Engineer: The target is a thioredoxin family protein from the Patescibacteria group, possibly a single domain of it.

Its sequence is: MNQPNEGIELLYTRDCQAWPEAYENLKTALQELGITDEPQLVVMDTMDQAEEYNFFASPSIHIDGVDIDPHARRTGKRGLGTGRPYFADGRALVAPAINMIKQALEELYLTPEKSN

The starting design is a 73-residue minibinder: SLSEEERLRMQLRNVGNMVEIIAEALGLSEEEAKRIRKELRPIAVKKFRAGVKAATVVLQFYYEIKRRVEERQ

Predicted starting complex, target first:
């Protein structure tokens, strides 16, 4: 069993219609960067889980517990909501774009500053 | 199981939290974000009671908040 906030996590609520697209985009980003590690799919059913995983709304992608979207990292809010928007070129998207995921993987996964 | 009123309260809390995050991401202060959340709440009630899905309400509010921010510039 993986521990919360470790590795690459796709977090979602059961009523979220956008998480499959987020998952496909995440898989594409991983493939394009040559990362063979598998993401963990984590279903958020309770507020206790949302607190434990630092989750505020579906869908989310975390890398070692850090949200891929810098705008979301400042929130102290936790919840079980769906319909979280992502932003690209002045538009709202229902799932993070592949390039946003790739940038986060490059910054947080492939070049960690404090990893030994 | 949740009653209709309990479900509405949960939806309002969730969309309100996302309104604050959207507002702050678009450059508004914490106090402005709380004010907009309060202003949009009765609109959200009407939309949820009409059966509009949460994701649609959030997207509609994103473009409304963006419009307000752009008008202040």
């Amino acid at each position: 069993m993986n521990q919360p906030n470790e590795g690459i996590e796709l977090l979602y609520t059961r009523d979220c219609q956008a998480w499959p697209e987020a998952y496909e985009n995440l898989k594409t980003a991983l493939q394009e960067l040559g990362i063979t590690d598998e993401p963990q799919l984590v279903v958020m059913d309770t507020m206790d889980q949302a607190e434990e995983y630092n989750f505020f709304a579906s869908p989310s992608i975390h890398i070692d517990g850090v949200d891929i979207d810098p705008h979301a990292r400042r929130t102290g809010k936790r919840g079980l909501g769906t319909g979280r928007p992502y932003f690209a070129d002045g538009r709202a998207l229902v799932a993070p774009a592949i390039n946003m995921i790739k940038q986060a993987l490059e910054e947080l996964y492939l070049t960690p500053e404090k990893s030994n | 199981s949740l009653s209709e009123e309990e479900r509405l309260r949960m939806q309002l809390r969730n969309v309100g939290n996302m309104v604050e995050i959207i507002a702050e991401a678009l450059g508004l202060s914490e106090e402005e974000a709380k004010r907009i959340r309060k202003e949009l709440r009765p609109i959200a009630v009407k939309k949820f009671r009409a059966g509009v899905k949460a994701a649609t309400v959030v997207l509609q509010f994103y473009y409304e908040i963006k419009r307000r921010v752009e008008e202040r510039q």

Where does it sit on the target?

Analyst: Mostly along an extended loop that includes the target's Lys77, Arg78, Gly81, Arg84 and Pro85, with Phe56, His71 and Phe87 nearby. The binder's first helix makes most of the contacts, and its third helix reaches the target's Pro85, Phe87 and Ala92. All structures here, and the effect of every substitution, are computed predictions rather than measurements.

Engineer: In the binder's first helix, Arg13 hydrogen-bonds to the backbone of the target's Arg78. What does Arg13Asp do?

Analyst: Predicted affinity stays about the same, so the starting design is kept. Aspartate makes no stable contact with the target, which suggests that the arginine's hydrogen bond contributes little.

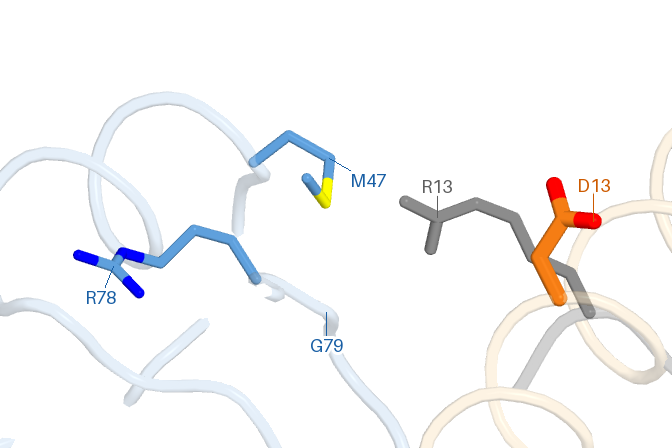
Arg13Asp, with the old side chain in gray, the new one in orange, and the target's Met47, Arg78 and Gly79 in blue. In every panel, a dashed line is a polar contact in that particular model; the text goes by what most predictions agree on, which may be fewer bonds.

Engineer: Ile22, in the same helix, rests against the target's Pro85 and Phe87. How about Ile22Met?

Analyst: The mutant ranks about level with the start and is set aside. Methionine touches the same two residues, so either hydrophobic side chain seems adequate.

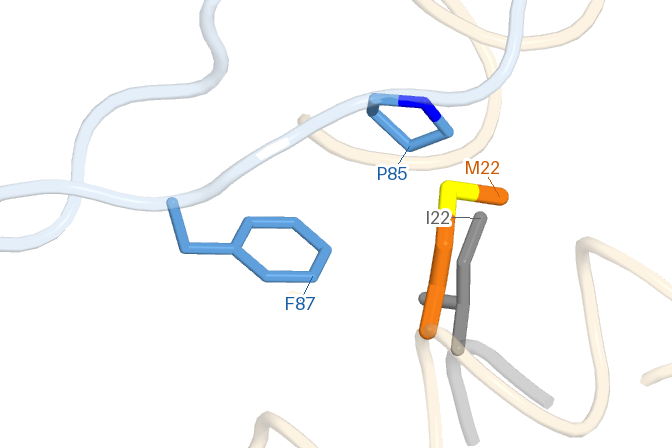
Ile22Met beside the target's Pro85 and Phe87.

Engineer: One turn along, the binder's Ala25 meets the target's His71 and Phe87. What happens with Ala25Met?

Analyst: Predicted binding is essentially unchanged, and alanine stays. Methionine keeps both partners, while the binder's Met18 gains contact with target Phe56, and its Ile21 with target Lys77. Extra contacts evidently need not improve a design.

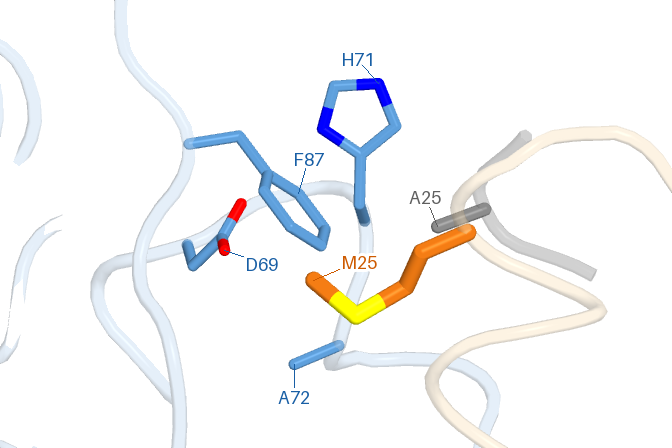
Ala25Met with the target's Asp69, His71, Ala72 and Phe87.

Engineer: Arg37, in the binder's second helix, lies near another positive charge, the target's Lys77. What about Arg37Pro?

Analyst: It makes no appreciable difference to predicted affinity and is not kept. Proline has no lasting target contact. The repulsion may be minor, or relieving it may be offset by proline's tendency to disrupt helices.

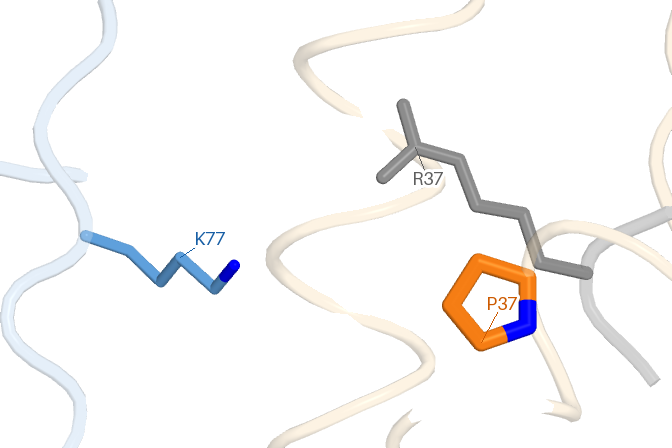
Arg37Pro near the target's Lys77.

Engineer: The target's Lys77 also touches Asn17 in the binder's first helix. How does Asn17Ser fare?

Analyst: It is a poorer predicted binder, so asparagine stays. The mutant cannot be placed reliably on the target, leaving its contacts unknown. Serine might be too short to lie against the lysine, but that is a guess.

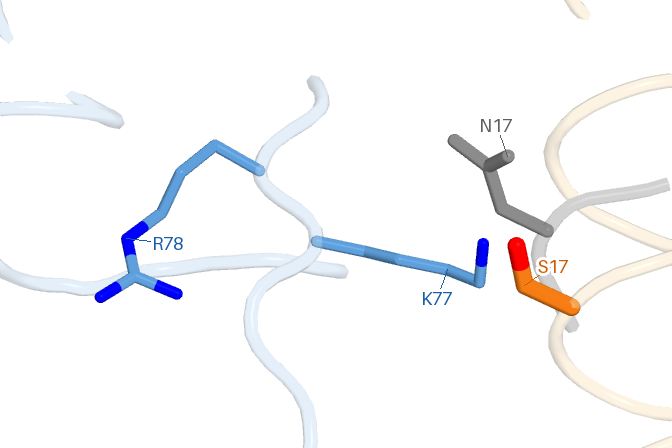
Asn17Ser with the target's Lys77 and Arg78.

Engineer: Back to the binder's Arg13 and its hydrogen bond to the target's Arg78 backbone. What does Arg13Tyr do?

Analyst: Predicted affinity increases greatly, making this the best design so far. Tyrosine also bonds to that backbone. In addition, the binder's Asn14 gains a hydrogen bond to the backbone of target Leu80, and its Met18 reaches target Phe56 and Thr82. The stiffer, uncharged side chain may seat the helix better against this positively charged loop. Removing the positive charge is unlikely to be the whole reason, since aspartate brings no gain.

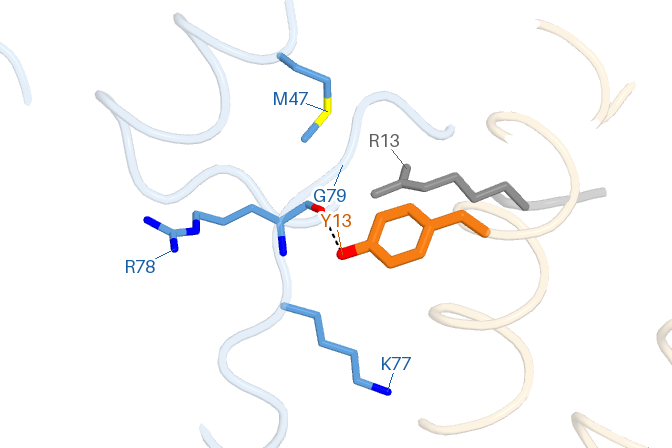
Arg13Tyr beside the target's Met47, Lys77, Arg78 and Gly79.

Engineer: With Tyr13 in place, take Arg35Lys in the binder's second helix. That arginine has no consistent contact with the target.

Analyst: The ranking hardly moves, and Arg35 remains. Lysine makes no steady contact either, and it preserves the charge, which probably explains the indifference.

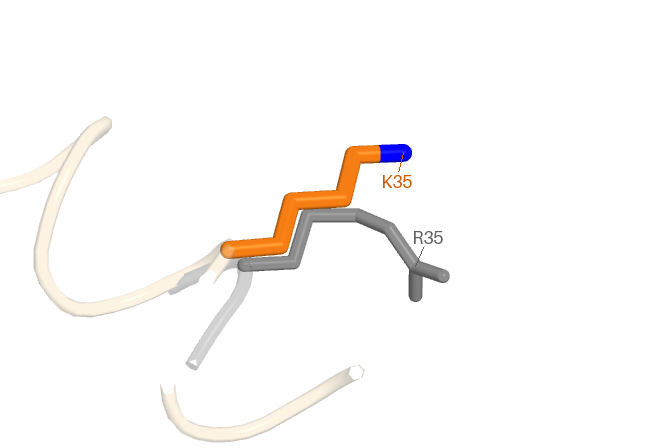
Arg35Lys, with no target residue close enough to be drawn.

Engineer: The binder's Met18, in the first helix, now lies among the target's Phe56, Ala57, Gly81, Thr82 and Arg84. What about Met18Leu?

Analyst: This substitution is predicted to strengthen binding and is carried forward. Leucine touches only Phe56, Ala57 and Arg84 of that group. Nearby, the binder's Asn17 bonds to the backbone of target Arg78, and its Glu20 and Ile21 meet target Lys77, though some contacts go, including binder Ile22 with target Phe87. Leucine is less flexible than methionine and may fit this spot with a smaller loss of freedom.

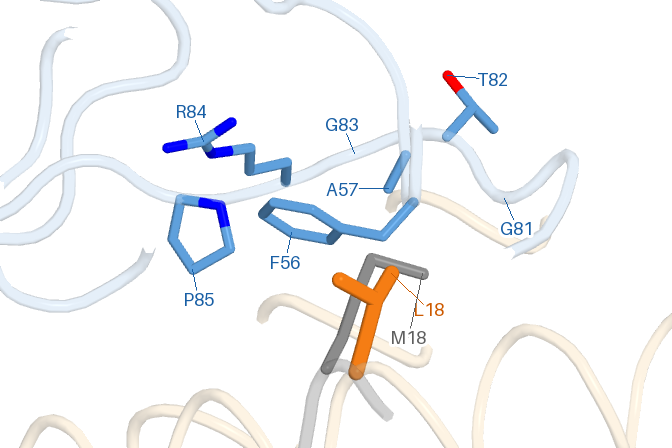
Met18Leu among the target's Phe56, Ala57 and the loop from Gly81 to Pro85.

Engineer: In the binder's third helix, Leu59 only grazes the target's Ala92. What is the effect of Leu59Trp?

Analyst: It is expected to enhance affinity, and Trp59 joins Tyr13 and Leu18 in the best design so far. Tryptophan lies against the target's Gly83, Pro85, Ala92, Leu93 and Val94, and hydrogen-bonds to the Gly83 backbone. Its broad ring apparently covers a nonpolar patch that leucine scarcely reaches, while its NH offers a donor. That seems to outweigh losing the binder's Asn17 hydrogen bond and its Lys66 contact with target Gly90.

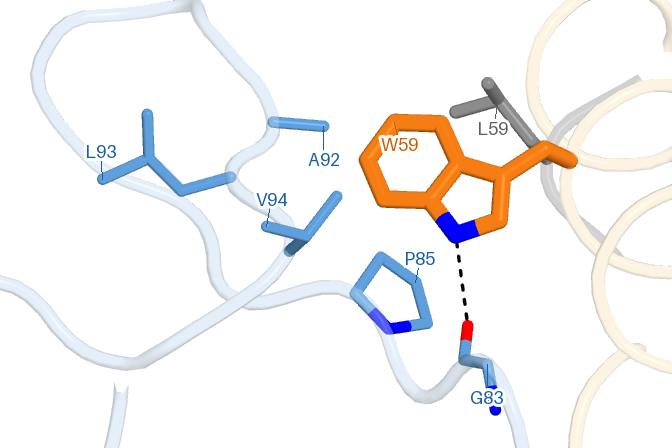
Leu59Trp with the target's Gly83, Pro85, Ala92, Leu93 and Val94.

Engineer: Glu24, in the binder's first helix, forms a salt bridge with target Arg74 in the starting design, but has no stable partner at this stage. What does Glu24Lys do?

Analyst: Predicted affinity decreases sharply, so glutamate stays. Lysine finds no stable partner either, but the target's Lys77 loses its salt bridge with binder Glu20 and its packing against binder Glu20 and Ile21. The charge reversal plausibly repels this basic part of the target, since charges can act without touching.

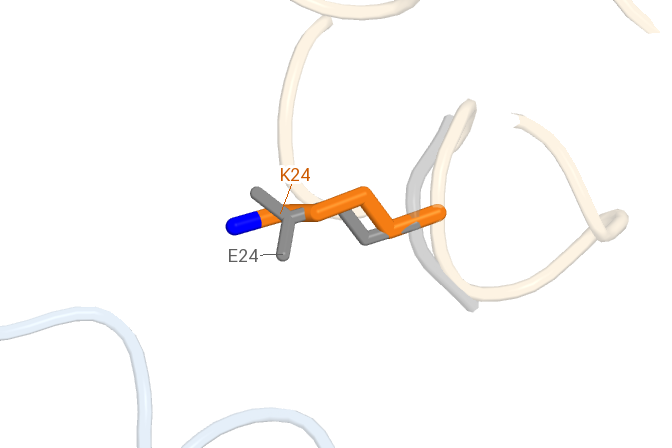
Glu24Lys, with no target residue near enough to appear.

Engineer: Consider Asn14Phe, Trp59Leu and Tyr62Phe together. The binder's Asn14 bonds to the target's Leu80 backbone and touches Leu80 and Gly81. In its third helix, Trp59 covers the patch around target Pro85, and Tyr62 meets target Phe87 and Ala92.

Analyst: That mutant ranks far worse and is dropped. No dependable bound arrangement emerges, so there are no new contacts to read. Undoing the favorable tryptophan probably contributes, but the loss cannot be divided among the three substitutions.

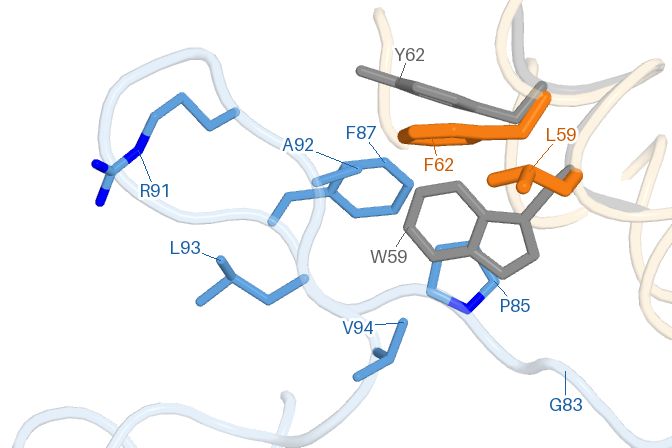
Trp59Leu and Tyr62Phe laid onto the earlier design's pose, with target residues including Pro85, Phe87, Ala92 and Val94.

Engineer: What about Asn17Leu, Ile21Gln and Ala25Met, all in the binder's first helix? Asn17 touches target Lys77, Ile21 touches target Phe56, Thr75 and Lys77, and Ala25 touches target Phe87.

Analyst: Together they leave predicted affinity about where it is, and none is adopted. Leu17 still meets target Lys77, Gln21 retains only target Phe56, and Met25 meets target His71 and Phe87. The binder's Leu18 also loses target Phe56. Each change could be harmless, or gains and losses could cancel.

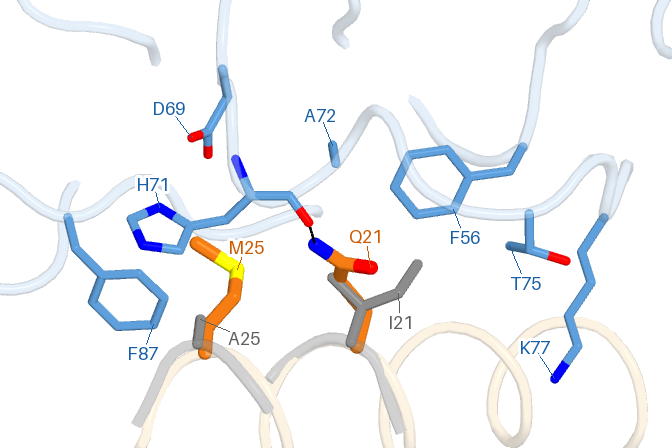
Ile21Gln and Ala25Met with target residues including Phe56, His71, Thr75, Lys77 and Phe87.

Engineer: And Asn14Met alone? The binder's asparagine has that backbone hydrogen bond to target Leu80, plus contact with Leu80 and Gly81.

Analyst: It is a much poorer predicted binder and is discarded. Methionine touches both residues but loses the hydrogen bond. Asparagine's amide can pair with a loop's exposed backbone and methionine has no comparable group, which is the likely cause.

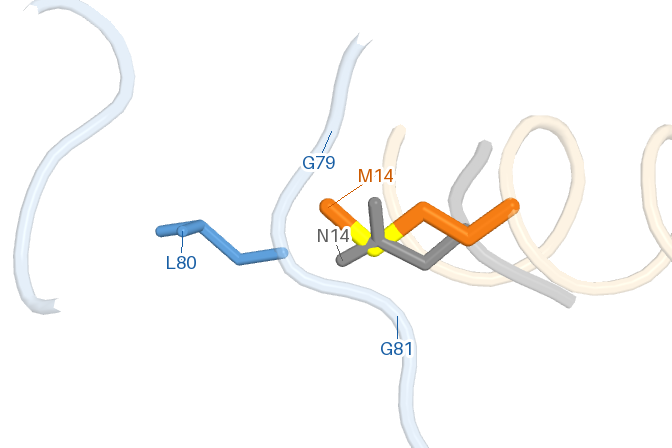
Asn14Met beside the target's Gly79, Leu80 and Gly81.

Engineer: Val58, in the binder's third helix, just brushes the target's Thr82, Gly83 and Pro85. How does Val58Thr compare?

Analyst: It ranks about the same, so valine is retained. Threonine adds a hydrogen bond to the backbone of target Thr82, but that may only repay the cost of taking its hydroxyl out of water.

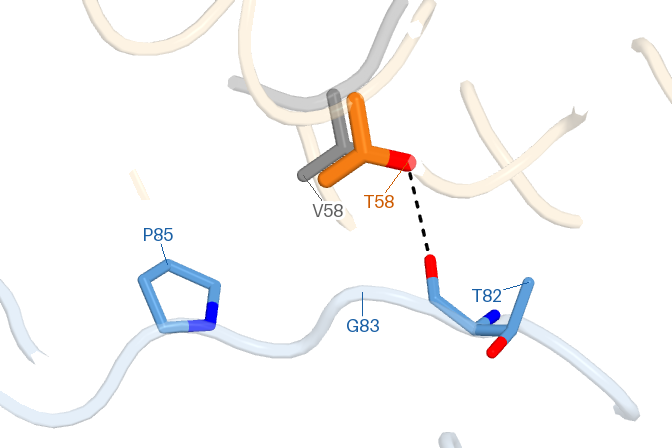
Val58Thr with the target's Thr82, Gly83 and Pro85.

Engineer: Take Glu4Pro, Ile21Met and Glu71Ala together. The binder's Ile21 touches target Phe56, Thr75 and Lys77, while the glutamates, in its first and third helices, have no regular target contact.

Analyst: Predicted affinity increases, and all three enter the best design so far. Met21 spans the target's Phe56, His71, Thr75, Pro85 and Phe87, whereas Pro4 and Ala71 stay out of the interface. A long, flexible side chain reaching among those rings is a plausible explanation, but no mutant isolates it from the other two substitutions.

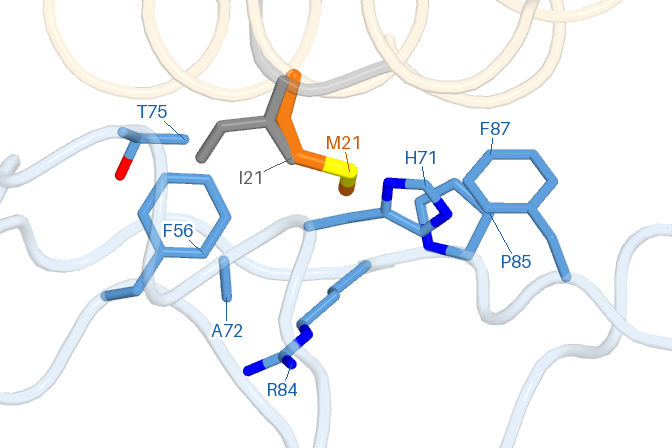
Ile21Met among target residues including Phe56, His71, Thr75, Pro85 and Phe87.

Engineer: The binder's Leu18 now contacts the target's Phe56, Ala57, Gly81 and Arg84. What happens with Leu18Arg?

Analyst: It is predicted to weaken binding greatly, so leucine stays. Arginine keeps target Phe56 and Gly81 and bonds to the Thr82 backbone, but loses Ala57 and Arg84. The binder's Trp59 also stops packing against target Gly83. One hydrogen bond probably cannot pay for putting a charge into a snug site suited to a hydrophobic residue.

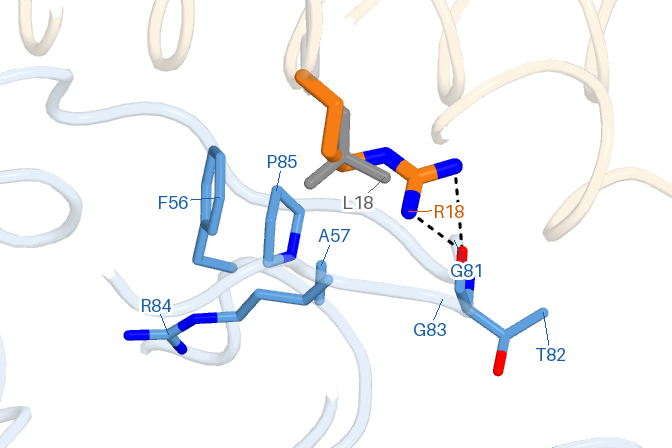
Leu18Arg with target residues including Phe56, Ala57, Gly81, Thr82 and Arg84.

Engineer: What about Asn14Arg, replacing the binder's asparagine that bonds to target Leu80 and lies against Gly81?

Analyst: This is expected to reduce affinity and is not kept. Arginine preserves the backbone bond and the packing, and even adds a salt bridge to the target's Asp15, so the contacts do not explain the decline. Its size, flexibility or charge may suit the loop less well than a compact amide.

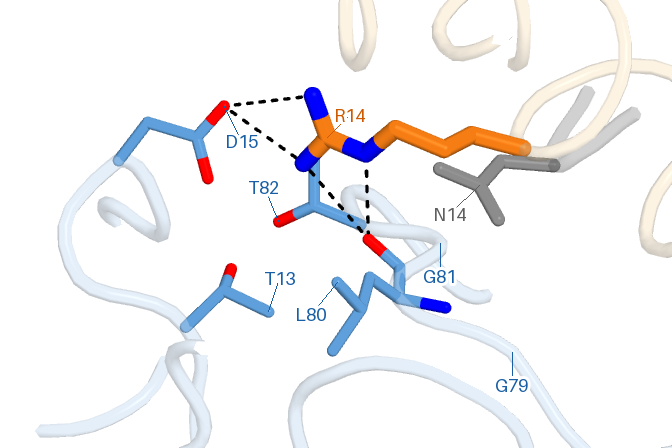
Asn14Arg with target residues including Asp15, Leu80 and Gly81.

Engineer: Lys46, in the binder's second helix, makes no persistent target contact. Does Lys46Glu change anything?

Analyst: Predicted affinity holds roughly steady, and lysine remains. Glutamate does not engage the target either, so this charge reversal presumably lies where the target barely feels it.

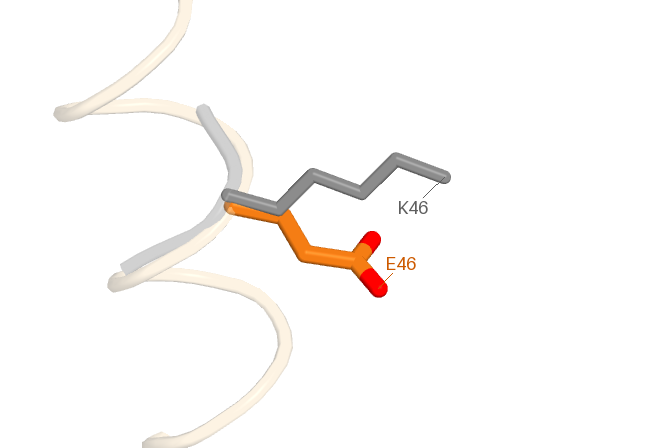
Lys46Glu, with no target residue within drawing range.

Engineer: How do Leu18Met, Ala25Leu and Ala55Leu fare together? The binder's Leu18 touches target Phe56, Ala57, Gly81 and Arg84, and its Ala25 touches target His71 and Phe87. Ala55, in its third helix, skims target Thr82 and Gly83.

Analyst: The mutant ranks far worse and is rejected. Met18 keeps leucine's partners and adds target Thr82, Leu25 keeps alanine's, and Leu55 settles against target Gly83. Meanwhile, binder Trp59 loses its packing with Gly83, and binder Met21 loses target Phe87. The larger side chains may crowd those neighbors, and methionine already ranks below leucine at position 18, but no one substitution can be blamed.

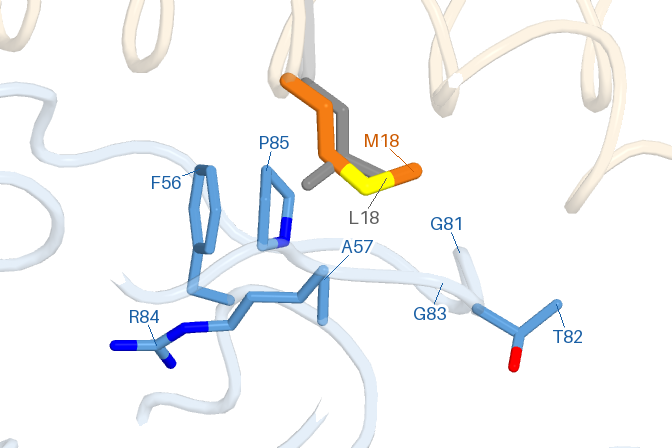
Leu18Met with the target's Phe56, Ala57 and the loop from Gly81 to Pro85.

Engineer: Which design comes out best overall?

Analyst: The one carrying Glu4Pro, Arg13Tyr, Met18Leu, Ile21Met, Leu59Trp and Glu71Ala. It is a far better predicted binder than the start, with a confidently modelled interface.

Its sequence is: SLSPEERLRMQLYNVGNLVEMIAEALGLSEEEAKRIRKELRPIAVKKFRAGVKAATVVWQFYYEIKRRVEARQ

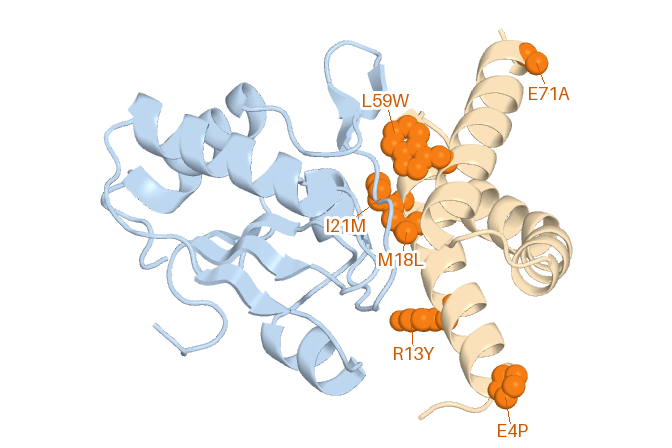
The whole final complex, with the target in pale blue, the binder in pale orange and the side chains that differ from the start as orange spheres.

Engineer: So what does this target want from a binder?

Analyst: The predictions favor hydrogen bonds to the backbone of its long loop, combined with well-fitted hydrophobic packing. The binder's Tyr13, Asn14 and Trp59 bond to the target's Arg78, Leu80 and Gly83, respectively. Positions 13 and 59 do best with aromatic side chains that can donate a hydrogen bond, and position 14 with a small amide.

For packing, the predictions favor leucine at binder position 18, against target Phe56 and Ala57. Methionine at position 21 reaches target His71 and Phe87, though its support comes from a combined mutant. The binder's Ile22, Ala25 and Tyr62 complete the cover around target Pro85 and Phe87, while its Asn17 and Glu20 engage target Lys77.

On the binder, the predictions argue against arginine at 18, methionine or arginine at 14, serine at 17, and lysine in place of Glu24 near the target's basic residues. They also caution against adding contacts for their own sake, since a new hydrogen bond or salt bridge can accompany unchanged or lower predicted affinity.